# A nanobody against a DUF3846 protein

The starting design is a nanobody set against a DUF3846 domain-containing protein from Eubacteriales. All structures and binding effects here are computed predictions, not laboratory measurements.

Target: MLVLMIEPGKAPRRLELSHSLEEMQKAVGGFIQILYPFGEPVALVCNEEGKLLGLPANRALRDESGAVYDIVCGTFFLCGAPPDSDTLGSLTEEQVSRYEQRFARPELFLNLGGHIICLADQ

Starting nanobody: QVQLQESGGGLVQAGGSLRLSCAASGTTYRIDSMGWYRQAPGKEREFVATIDLSSMKQYADSVKGRFTISRDNAKNTVYLQMNSLKPEDTAVYYCAVLLRGGRGKKYWGQGTQVTVSS

Numbering runs sequentially along each chain, not by an antibody scheme.

The binder's CDR2 lies against the target's L21 helix and F31–L35 strand. From CDR1, R30 pairs with target D86 and D32 meets target Y36, while framework Y37 and F47 touch target E48. CDR3 reaches target L35, Y36, E48, E64 and Y69.

Each round changes the binder and compares the result with the working design, the best so far.

## CDR2 and the CDR3 loop

Problem 1. If we swap in K57→I in CDR2, is the binder predicted to hold the target any differently?

Solution. Yes, it is predicted to hold on better, and I57 enters the working design. Both side chains only graze target L21, so contacts do not explain the gain. Branched isoleucine may steady the binder's own backbone.

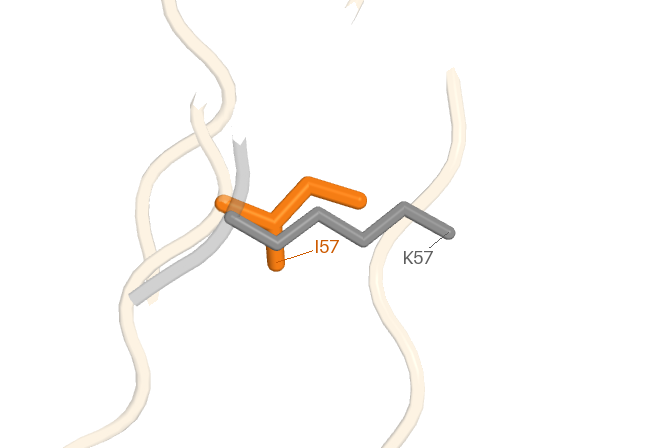
K57→I, with no target residue near enough to draw; close-ups show old side chains in gray, new ones in orange and target residues in blue. Throughout, dashed lines are the polar contacts of just the one model drawn; only those that persist from model to model count as bonds in the text.

Problem 2. What does R103→E in CDR3 do to predicted binding?

Solution. Very little, so R103 stays. Arginine packs against target D63 and Y69 and hydrogen-bonds to Y69 and the R62 backbone. Glutamate merely brushes target Y36, P37 and Y69, which suggests that arginine's contacts are dispensable.

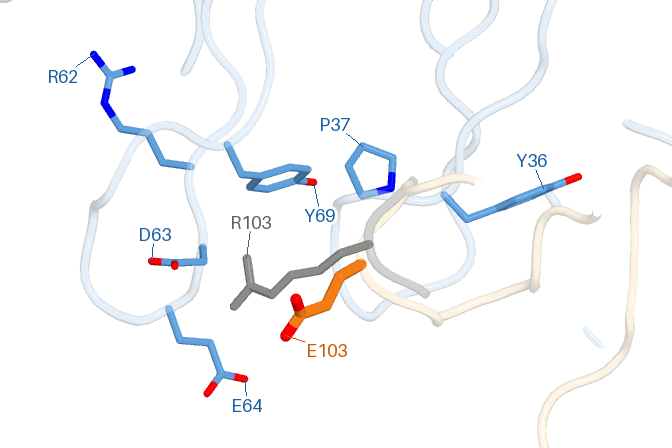
R103→E with target Y36, P37, R62, D63, E64 and Y69.

Problem 3. Choose a label for Q58→M in CDR2: beneficial, detrimental or neutral?

Solution. Strongly detrimental in the prediction, so Q58 stays. Glutamine packs against target L21, F31 and I32 and hydrogen-bonds to Q25 and the I32 backbone. With methionine, no reliable complex emerges. It is similar in size but lacks the amide, so those hydrogen bonds probably matter.

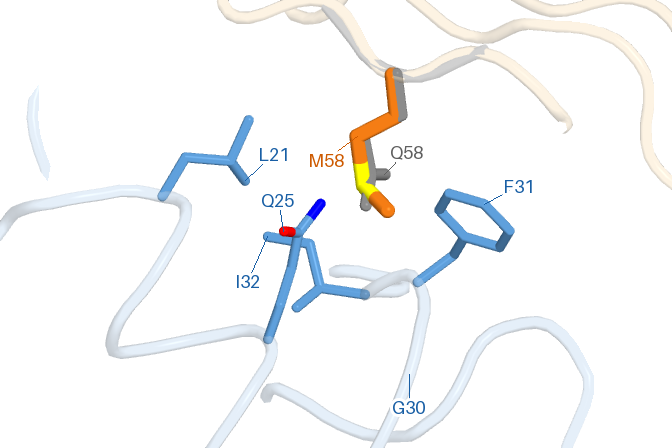
Q58→M laid onto the earlier pose, with target L21, Q25, F31 and I32.

Problem 4. With Y59→K in CDR2, does the modelled hold change?

Solution. Not really, and Y59 stays. Either residue only skims target F31, apparently leaving little at stake. Binder R30 loses a hydrogen bond to the target's P83 backbone without evident cost.

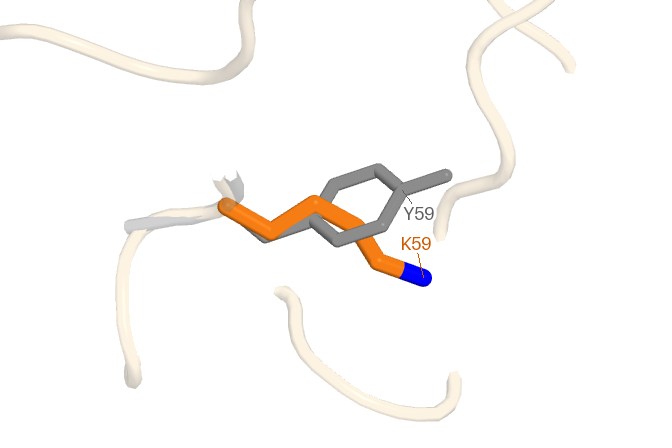
Y59→K, with no target residue near enough to draw.

## CDR3 around target Y36

Problem 5. What consequence does R100→E have for predicted binding?

Solution. It becomes far weaker, and the change is dropped. Arginine rests against target Y36, whereas the glutamate variant cannot be placed with confidence. A negative charge may be unwelcome near the target loop bearing D86.

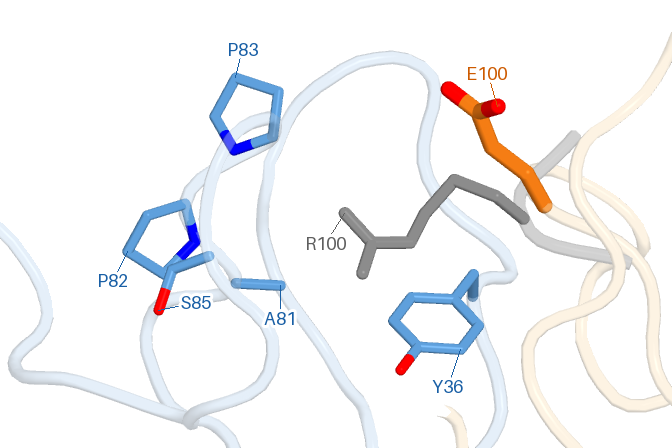
R100→E laid onto the earlier pose, with target Y36, A81, P82, P83 and S85.

Problem 6. Is G104→L beneficial, detrimental or neutral?

Solution. It is predicted to be severely detrimental, so G104 stays. Glycine lightly touches target L35, Y36 and P37. Leucine packs against target P37 and Y69, but binder R103 loses its packing on target D63 and its backbone hydrogen bond to Y69. The added bulk seems to displace the loop.

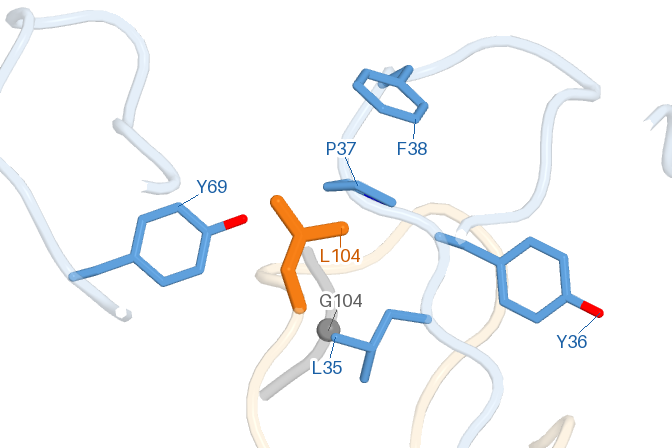
G104→L with target L35, Y36, P37, F38 and Y69.

Problem 7. If we swap in R100→N, is the predicted hold any different?

Solution. It is much as before, and R100 stays. Asparagine gives up the packing on target Y36 and finds no lasting partner. Binder M56 gains contact with target I32, while binder R30, D32 and Y37 lose interactions. Evidently a positive charge is not essential here.

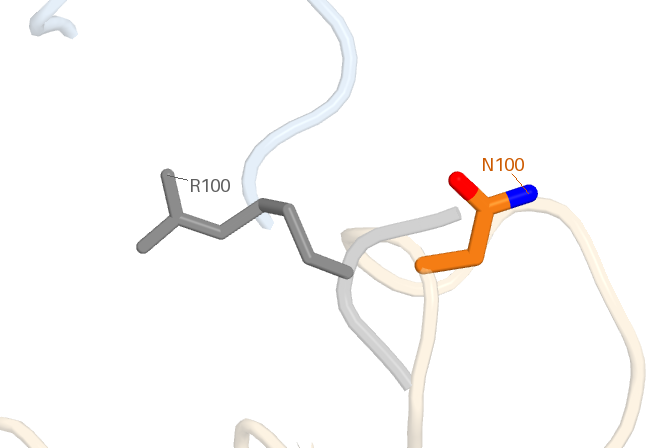
R100→N with the old binder laid onto the new pose and no target residue near enough to draw.

## CDR2 beside target L21

Problem 8. What does I57→V do to computed binding?

Solution. Binding weakens, so I57 stays. Valine grazes target L21 just as isoleucine does, though framework E44 loses contact with target L52. Valine is also branched, so branching alone cannot account for isoleucine's advantage.

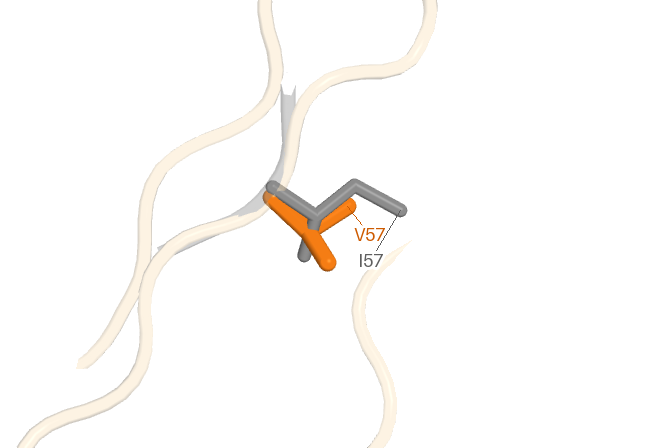
I57→V, with no target residue near enough to draw.

Problem 9. Which label fits I57→S: beneficial, detrimental or neutral?

Solution. Detrimental, as modelled, and I57 remains. The faint touch on target L21 persists, while binder R30, E44 and R103 lose contacts elsewhere. Isoleucine's larger hydrophobic side chain may support the binder's shape better than lysine, valine or serine, an indirect effect that the contacts cannot confirm.

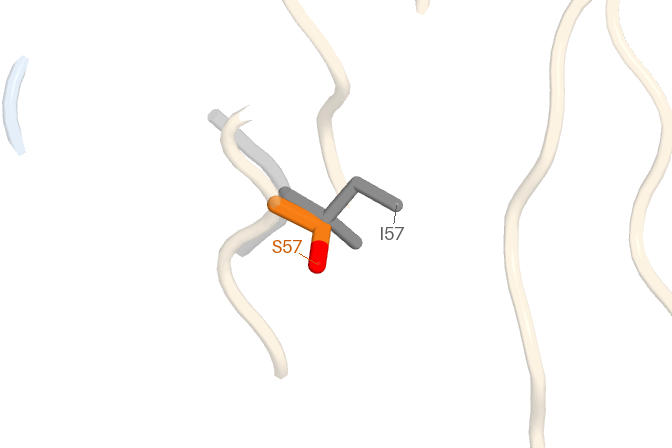
I57→S, with no target residue near enough to draw.

## CDR3 toward target E48 and Y36

Problem 10. With K106→H, does the binder's modelled hold change?

Solution. Yes, it loosens, so K106 stays. Lysine's salt bridge to target E48 becomes a hydrogen bond, and binder R30, D32 and Y37 also lose interactions. Histidine, shorter and mostly uncharged, is probably a poorer partner for the carboxylate.

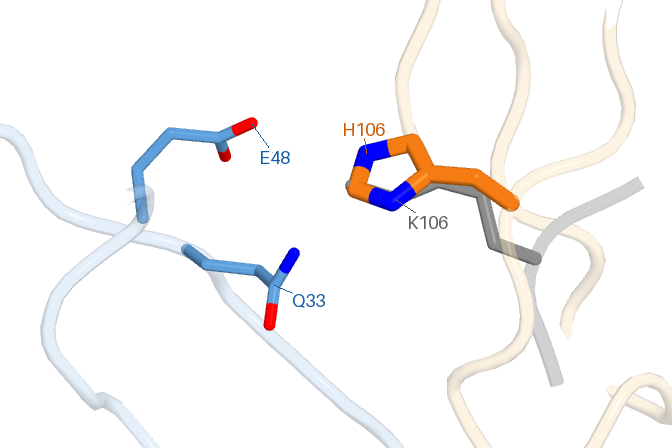
K106→H with target Q33 and E48.

Problem 11. What consequence does R100→Y have for predicted binding?

Solution. It becomes weaker, and R100 stays. Tyrosine keeps the packing on target Y36, adds P83 and hydrogen-bonds to the A81 backbone. These additions do not explain a loss, though a rigid ring may fit awkwardly here.

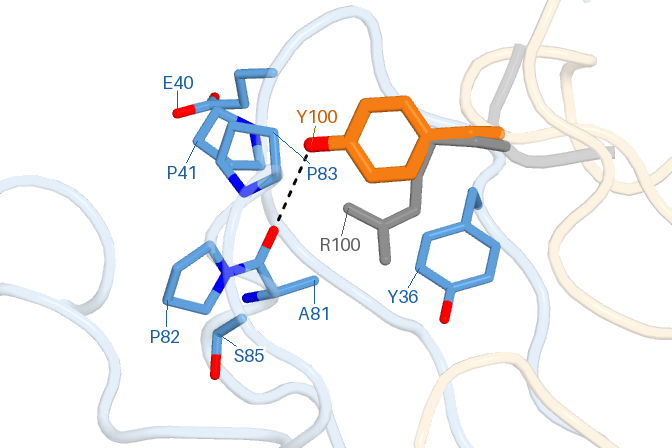
R100→Y with target Y36, A81, P82, P83 and S85.

Problem 12. Is K106→R beneficial, detrimental or neutral?

Solution. Detrimental in the prediction, so K106 remains. Arginine preserves the salt bridge to target E48 and adds packing on target Q33. However, binder F47 loses target E49, and binder R103 loses its packing on target D63 and Y69. Size seems to matter as well as charge.

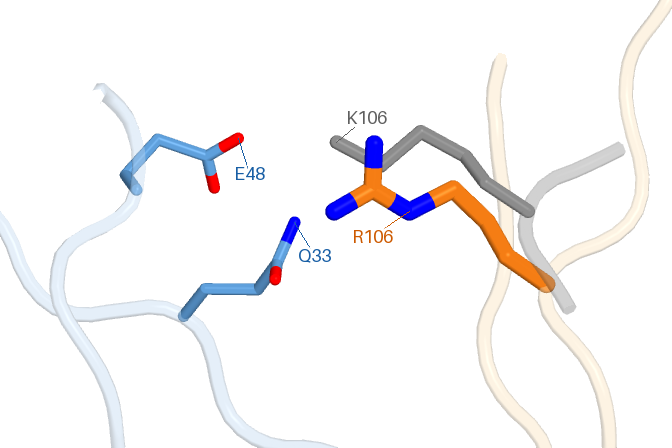
K106→R with target Q33 and E48.

## CDR1 and CDR3 around the target's strands

Problem 13. If we swap in S33→Q in CDR1, is the binder predicted to hold on any differently?

Solution. Yes, it is predicted to hold on far better, and Q33 joins I57 in the working design. Serine makes no persistent contact. Glutamine packs against target Q33 and I34 and hydrogen-bonds to the backbone of target I32 and I34. Its longer reach and an amide that both donates and accepts hydrogen bonds probably suit this exposed strand edge.

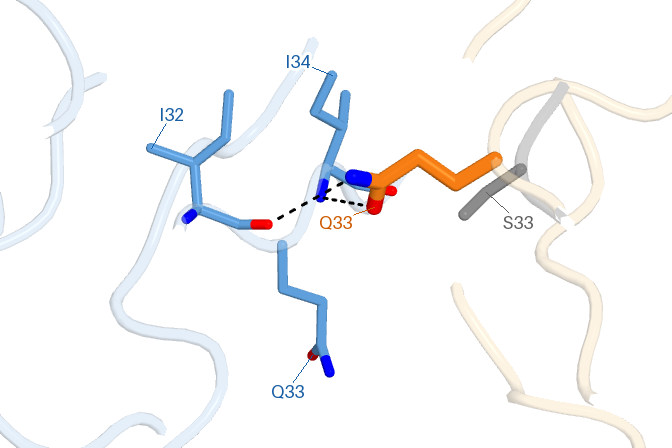
Binder S33→Q with target I32, Q33 and I34.

Problem 14. What does R103→V do to predicted binding?

Solution. Essentially nothing, so R103 stays. Arginine now forms a salt bridge with target E64, besides contacting D63 and Y69. Valine retains only packing on Y69, and binder L98 and G104 also lose contacts. As with glutamate, the position looks tolerant.

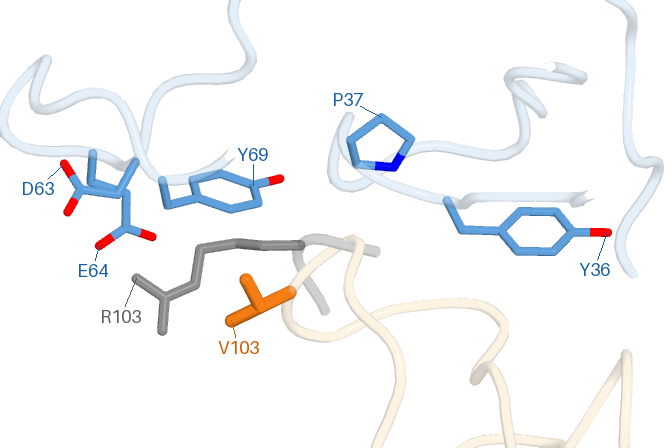
R103→V with target Y36, P37, D63, E64 and Y69.

Problem 15. Choose a label for R100→F: beneficial, detrimental or neutral?

Solution. Strongly detrimental as computed, and the change is dropped. In this working design, arginine packs against target Y36 and hydrogen-bonds to it and to the S85 backbone. The phenylalanine variant yields no trustworthy pose. As with tyrosine, the ring may fit poorly, and it also lacks a polar tip.

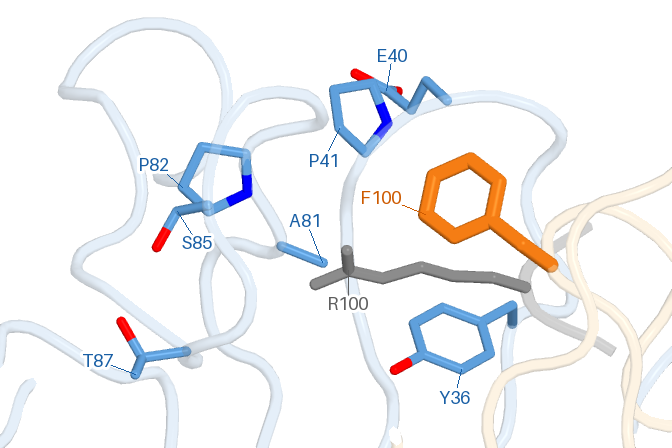
R100→F laid onto the earlier pose, with target Y36, A81, P82, S85 and T87.

Problem 16. With R100→K, does the modelled hold change?

Solution. Not really, so R100 stays. Lysine loses the hydrogen bond to target Y36 but still packs against it and bonds to the S85 backbone. Another flexible, positive side chain appears to serve equally well.

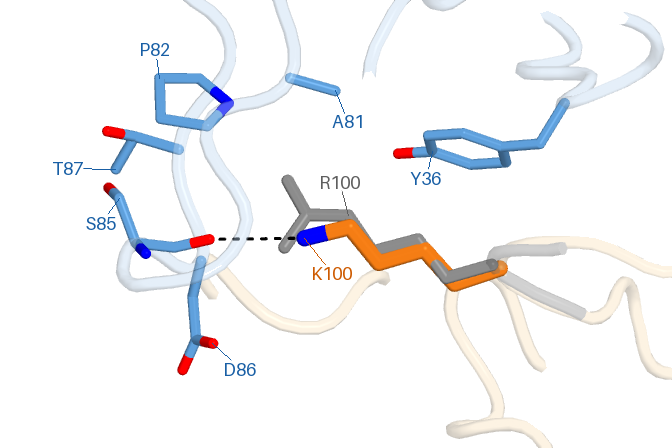
R100→K with target Y36, A81, P82, S85, D86 and T87.

Problem 17. With binder Q33 in place, what consequence does G104→L have for predicted binding?

Solution. It again becomes far weaker, so G104 stays. Glycine's backbone hydrogen-bonds to that of target Y36. Leucine trades this for packing on target L35, P37, L61, Y69 and D70, while binder Q33 loses its packing on the strand and binder L98 loses target Q33. The side chain likely wedges the surfaces apart.

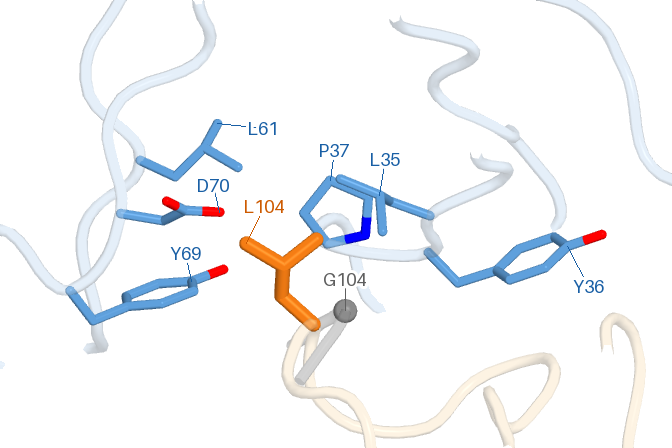
G104→L with target L35, Y36, P37, L61, Y69 and D70.

## What this target wants

The best design carries S33→Q and K57→I. It is predicted to bind far better than the start, with a confidently modelled interface.

Final nanobody: QVQLQESGGGLVQAGGSLRLSCAASGTTYRIDQMGWYRQAPGKEREFVATIDLSSMIQYADSVKGRFTISRDNAKNTVYLQMNSLKPEDTAVYYCAVLLRGGRGKKYWGQGTQVTVSS

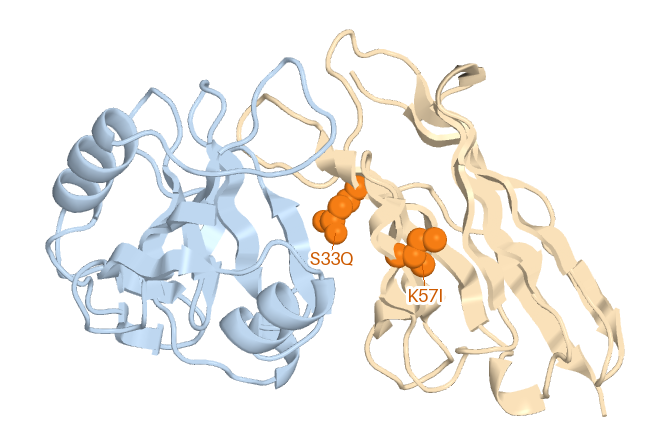
The final complex, with the target in pale blue, the binder in pale orange and the changed side chains as orange spheres.

The predictions favor amides that reach the backbone of the target's F31–L35 strand, supplied by binder Q33 and Q58. They also favor glycine at binder position 104 beside target Y36, lysine at 106 opposite target E48, and isoleucine at 57, although it hardly meets the target.

Binder position 100 accepts arginine, lysine or asparagine, while 59 and 103 tolerate the changes tried. Binder R30, D32, Y37, F47, M56 and L98 also line the interface, but no round changes them.

The predictions argue against methionine at 58, acidic or aromatic residues at 100, bulk at 104, histidine or arginine at 106, and smaller side chains at 57. Extra packing alone is a poor guide here, since it often accompanies weaker predicted binding.